User: This minibinder is designed against a DUF4189 domain-containing protein. How does it sit?

Target: MADFKPLRGNPAFVTLTLLFAALLVANNANAEGRCPAGQYPIGDQGVGGCAPIPGAGGSARGAEPAGQWHKTWGAIASSPSTNEAGVATGRATKEDAERVALEGCGMRAARDCRILIAYRNQCAAWVVPQSQGNGARGGVASGQDLKEAIAQAQKICVDPAGTQCKVAYSACSEPVYEAF

Starting binder: QKPFDEKVGKLLIDELAKDGDVDIFLTFKVKDEKAAKEVVKLFKELLKEHGLDEKKMKVKAMFDPKKGILVIGMEESEKSNKVFAKLVKEIRK

This is the structural model for those sequences.
Amino acid sequence: MADFKPLRGNPAFVTLTLLFAALLVANNANAEGRCPAGQYPIGDQGVGGCAPIPGAGGSARGAEPAGQWHKTWGAIASSPSTNEAGVATGRATKEDAERVALEGCGMRAARDCRILIAYRNQCAAWVVPQSQGNGARGGVASGQDLKEAIAQAQKICVDPAGTQCKVAYSACSEPVYEAF
Amino acid sequence: QKPFDEKVGKLLIDELAKDGDVDIFLTFKVKDEKAAKEVVKLFKELLKEHGLDEKKMKVKAMFDPKKGILVIGMEESEKSNKVFAKLVKEIRK
């Protein structure tokens, strides 16, 4: 088991101490499963868990849970036969994002709505050709930001006149914070 | 009641979320690196108790010592949500 180790050499803002992909803790737990003064109730070895008493609840451990961040989902749906579309962002689940997008797509009685893409904690773009003709094809893609999503969608899109496809829709679905 | 610095927390979350595999994040205000290490140690024990492997769950952590913020993220599942809930409960005891 590796530990996390902050790179403390950095001053304020560029300090993103990028930890490794794996969460790591020092291998050796303190041997003190002690109860009295400000210790965990649970250790790695755990022989007699203790309640920390010391003067102050959360401050005795030096840690306080602050909140939780959750992924959010977005989706894009369209009807090939009617060109109706529906979208969603910021939804808690993939299923809900898809449901909202399909409902929006079908608001005007389109019967062949389908999901073009579902995406989470990232961005998506849908681009369409500006001209008609044989080989016209729209593009939909996701990416880490809007620029990447649009670029990837453009690679898929084919405008018979050879011009750049038009962005019909782009959005990001970012994580949301829930404080405890 | 001192507010948690959500801007710093969001920056850490954005960095951890870039690879796209980490779905949920738990944040803590910690006094120092020692407290952060103790939280992480308890978290790893809880993972074991729930039969989870930290590499398979894509576990990531980041600690900002100047703001006293620890962020732990991992892939979301029913078990990993239980681990985060248990961790919060144990830290609050």

Expert: The binder's first strand pairs with the target's backbone between Gly62 and Lys71. Its first helix covers target Trp69, and its third rests on target Pro65. All structures and binding changes here are computed, not measured.

User: Each round builds on the best design so far, the reference. What does Glu6→Gln/Glu76→Pro do?

Expert: Glu6, in the first helix, touches target Tyr177; loop residue Glu76 has no stable contact. The pair comes out behind in the prediction. Gln6 adds target Trp69, while binder Thr27 trades a side-chain hydrogen bond to target Gly67 for one to Trp69. These contacts don't explain the setback.

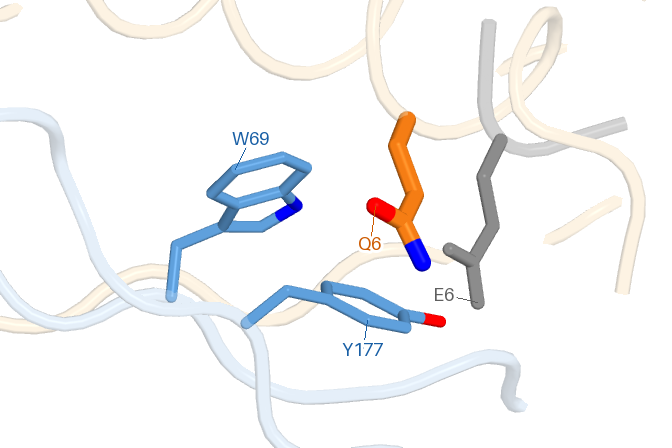
Glu6→Gln, with the old side chain gray, the new one orange, and target Trp69 and Tyr177 blue. These views use one predicted model apiece and draw its polar contacts as dashes; the text counts only contacts that most of the models share.

User: And Lys10→Ala/Glu45→Lys?

Expert: Lys10, in the first helix, lies against target Trp69 and forms a salt bridge with target Glu174; second-helix Glu45 has no lasting partner. This variant underperforms in silico. Ala10 still meets Trp69 but cannot pair with Glu174, a plausible cost, though Lys45 may contribute without touching the target.

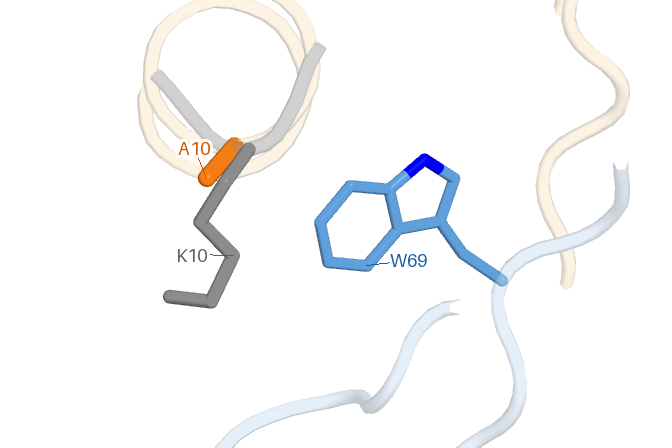
Lys10→Ala beside target Trp69, with the old binder overlaid on the new pose.

User: What about Ile13→Val/Thr27→Ser?

Expert: First-helix Ile13 touches target Trp69, and first-strand Thr27 hydrogen-bonds to target Ala66 and Gly67. The pair is computed to be favorable and becomes the reference. Val13 contacts target Pro175 as well as Trp69, while Ser27 keeps the backbone pairing and hydrogen-bonds to Trp69. Smaller side chains may let the binder settle closer.

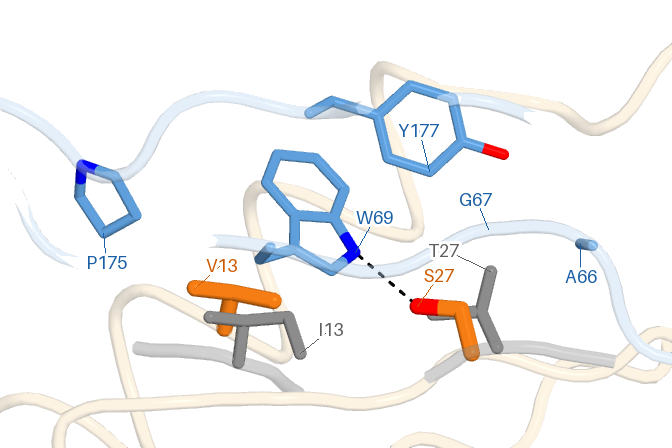
Ile13→Val/Thr27→Ser with target Ala66, Gly67, Trp69 and Pro175.

User: How does Ala17→Lys/Glu75→Ser fare?

Expert: Neither first-helix Ala17 nor loop residue Glu75 consistently reaches the target. The mutations are expected to enhance affinity, and both are carried forward. Lys17 lies along target Asn121 and Pro175, hydrogen-bonding to Asn121's backbone and, through its own backbone, to target Gln144. Lysine's reach may help, though Ser75, still without a partner, isn't tested separately.

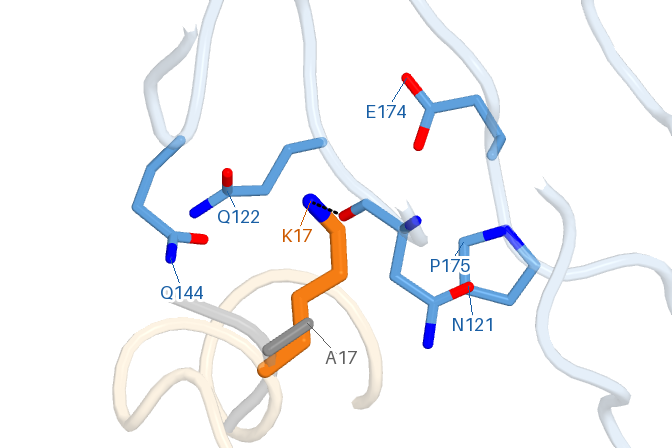
Ala17→Lys among target Asn121, Gln144 and Pro175.

User: And Glu15→Tyr/Lys37→Tyr?

Expert: These residues, in the first and second helices, lack stable target contacts. The round comes out behind in the prediction. In a different pose, Tyr15 meets target Phe13 and Tyr37 grazes target Glu32. The added aromatics may encourage a less suitable arrangement.

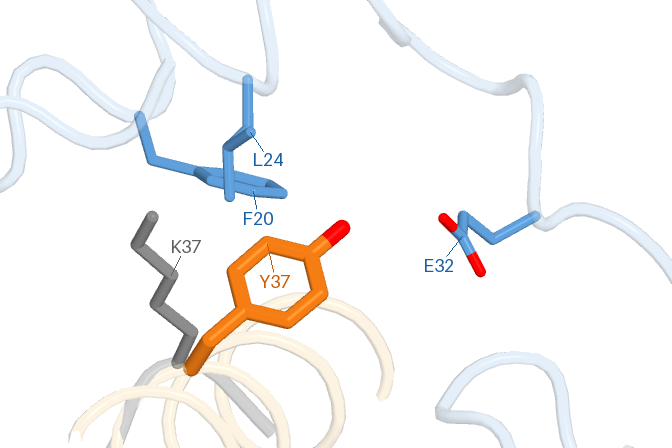
Lys37→Tyr with target Phe20, Leu24 and Glu32, the old binder overlaid on the new pose.

User: What happens with Phe28→Trp/Phe84→His?

Expert: First-strand Phe28 rests on target Glu64 and Pro65; third-helix Phe84 brushes target Gln68. The pair is computed to be unfavorable. Trp28 adds target Ala63 and His84 meets target Phe180, but the binder sits differently, perhaps to accommodate the bulkier tryptophan.

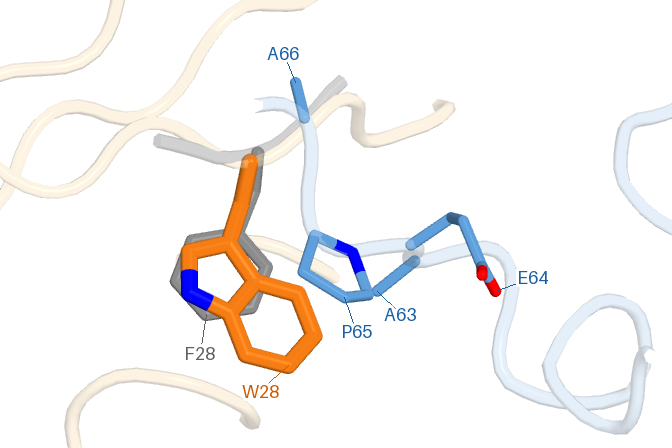
Phe28→Trp along target Ala63 to Ala66, with the old binder overlaid on the new pose.

User: And Gly9→Phe/Glu45→Gln?

Expert: Gly9, in the first helix, only skims target Trp69, and Glu45 has no stable contact. This variant underperforms badly in silico. Phe9 presses against Trp69, but binder Glu6, Lys10 and Val13 lose target Tyr177, Glu174 and Pro175, respectively. The ring may wedge the helix away, although its effect isn't isolated.

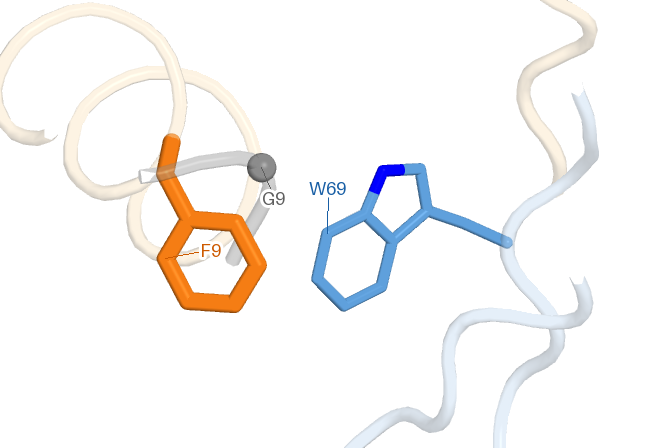
Gly9→Phe beside target Trp69.

User: What about Ile24→Arg/Lys31→Ile?

Expert: First-strand Ile24 grazes target Trp69; loop residue Lys31 pairs with target Gly62's backbone. The variant comes out far behind in the prediction. Arg24 engages target Gln68 and His70, and Ile31 adds target Gly38 and Ala56. However, binder Phe4 and Glu6 leave target Tyr177, and binder Lys10 leaves Trp69, which probably outweighs the gains.

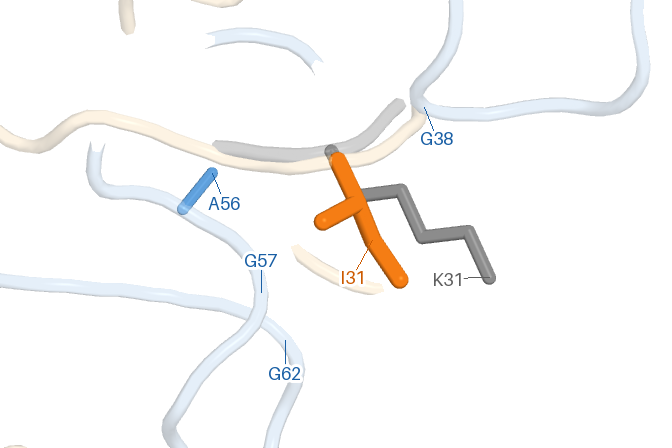
Lys31→Ile with target Gly38, Ala56 and Gly62, the old binder overlaid on the new pose.

User: And Glu76→Asp alone?

Expert: In the current reference, this loop glutamate forms a salt bridge with target Lys71. Shortening it is expected to reduce affinity sharply. Asp76 keeps the bridge, yet binder Phe4, Glu6 and Lys10 lose the same contacts as in the previous round, while binder Pro3 and Leu12 move in. Holding the bridge with a shorter side chain may pull the binder out of place.

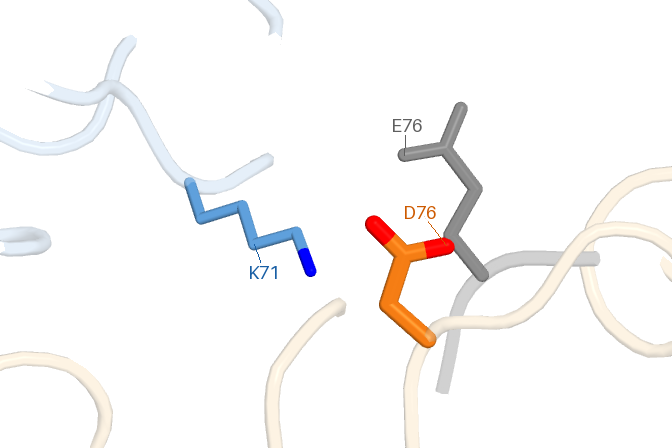
Glu76→Asp beside target Lys71.

User: How about Phe25→Glu/Arg92→Thr?

Expert: First-strand Phe25 lies against target Trp69 and pairs with its backbone; third-helix Arg92 touches target Pro65. The pair is computed to be strongly unfavorable. Those contacts persist and Thr92 adds target Pro54, but binder Lys17 and Lys18 lose their packing against target Pro175 and Gln144. A carboxylate may suit the tryptophan's nonpolar face poorly, though either mutation could be responsible.

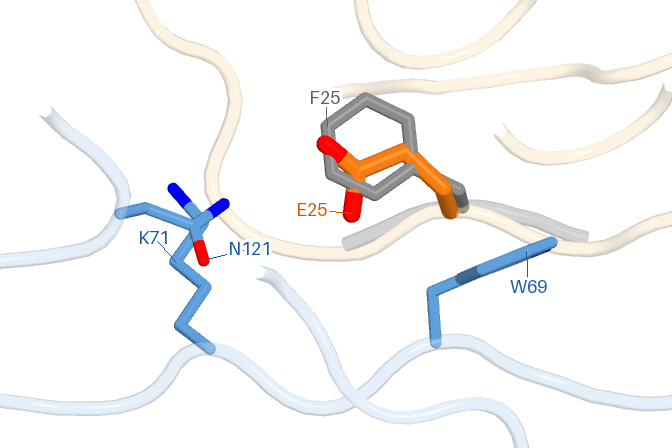
Phe25→Glu with target Trp69, Lys71 and Asn121, the old binder overlaid on the new pose.

User: And Val13→Ile/Val30→Lys?

Expert: Val13 touches target Trp69 and Pro175; first-strand Val30 touches target Ala63. The variant falls far behind in the prediction, with no reliable placement. Since the starting design accommodates Ile13, the likelier cause is a long, charged lysine at a small nonpolar contact.

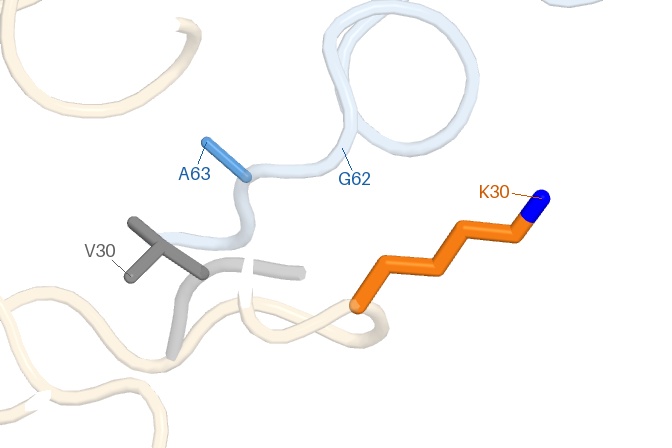
Val30→Lys near target Gly62 and Ala63, with the variant overlaid on the earlier pose.

User: What does Phe25→Met do?

Expert: It replaces the ring lying against target Trp69. The result is about level in silico, so the reference stays. Met25 keeps the backbone pairing and Trp69 contact and also reaches target Pro175, suggesting that hydrophobic bulk suffices without aromaticity.

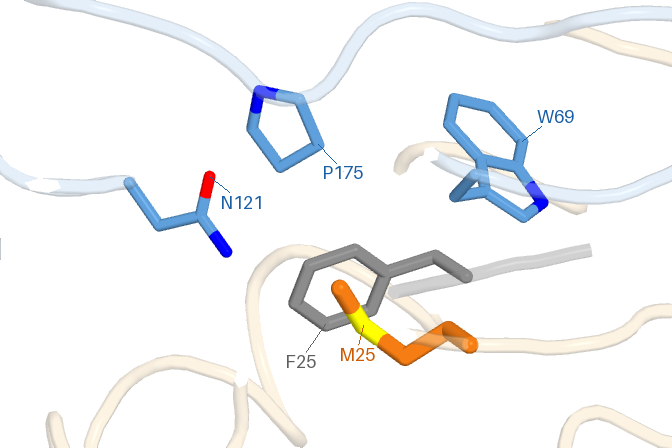
Phe25→Met among target Trp69, Asn121 and Pro175.

User: And Asp14→Tyr/Phe28→Arg?

Expert: First-helix Asp14 sits near target Glu174, another negative charge, while Phe28 covers target Glu64 and Pro65. The pair is expected to reduce affinity greatly. No dependable pose emerges, so contacts can't explain it; losing the phenyl ring may cost more than relieving repulsion gains.

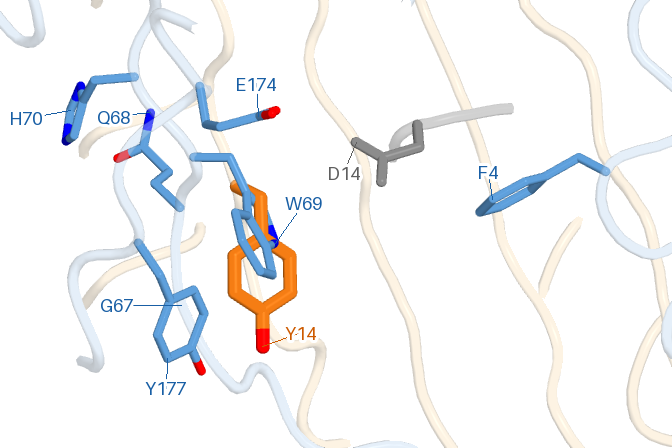
Asp14→Tyr with target Trp69, Glu174 and Tyr177, the variant overlaid on the earlier pose.

User: What about Lys10→Ile/Lys31→Asn?

Expert: Lys10 engages target Trp69 and Glu174, and Lys31 holds target Gly62. This variant underperforms severely in silico, and its placement is uncertain. Like alanine, isoleucine cannot form the Glu174 salt bridge, but neither lysine is changed alone, so the cause stays open.

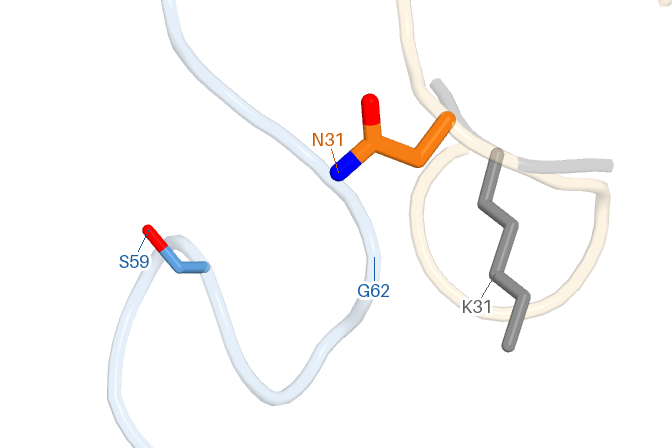
Lys31→Asn near target Ser59 and Gly62, with the variant overlaid on the earlier pose.

User: And Asp23→Glu?

Expert: First-strand Asp23 touches target Lys71, forms a salt bridge with target Arg120 and hydrogen-bonds through its backbone to target Asn121. The mutation comes out ahead in the prediction and joins the reference. Glu23 keeps that hydrogen bond and forms salt bridges with both Lys71 and Arg120, probably thanks to its extra methylene.

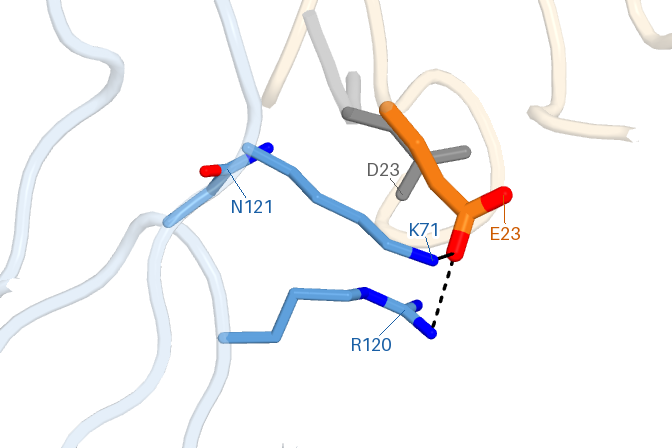
Asp23→Glu with target Lys71, Arg120 and Asn121.

User: Which design is best overall?

Expert: The one carrying Ile13→Val/Ala17→Lys/Asp23→Glu/Thr27→Ser/Glu75→Ser. It comes out far ahead of the start in the prediction, with a confidently modelled interface.

Final binder: QKPFDEKVGKLLVDELKKDGDVEIFLSFKVKDEKAAKEVVKLFKELLKEHGLDEKKMKVKAMFDPKKGILVIGMSESEKSNKVFAKLVKEIRK

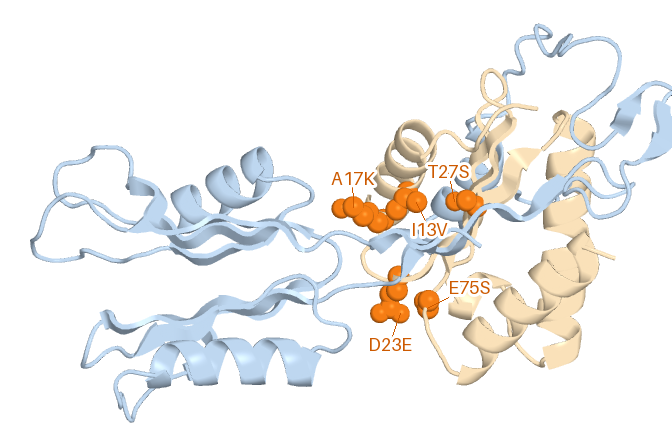
The final complex, with the target pale blue, the binder pale orange and side chains that differ from the start as orange spheres.

User: What does this target want from a binder?

Expert: The predictions favor a strand paired with the target's backbone, with close packing around target Trp69. On the binder, that means compact Val13 and Ser27, favored together, and hydrophobic Phe or Met at 25. Nonpolar Phe28, Val30, Val88 and Ile91 cover target Ala63 to Pro65, while binder Phe4 and Glu6 hold target Tyr177.

Long charged side chains appear to suit the surrounding sites: binder Lys10 for target Glu174, Lys17 for the backbone of target Asn121, Glu23 for target Lys71 and Arg120, and Glu76 for Lys71.

The predictions disfavor shortening binder Glu76. Paired mutations also argue, less certainly, against bulk at 9, charge at 25, 28 or 30, and removing Lys10. New contacts tend not to pay when they displace the binder from target Trp69 and Tyr177.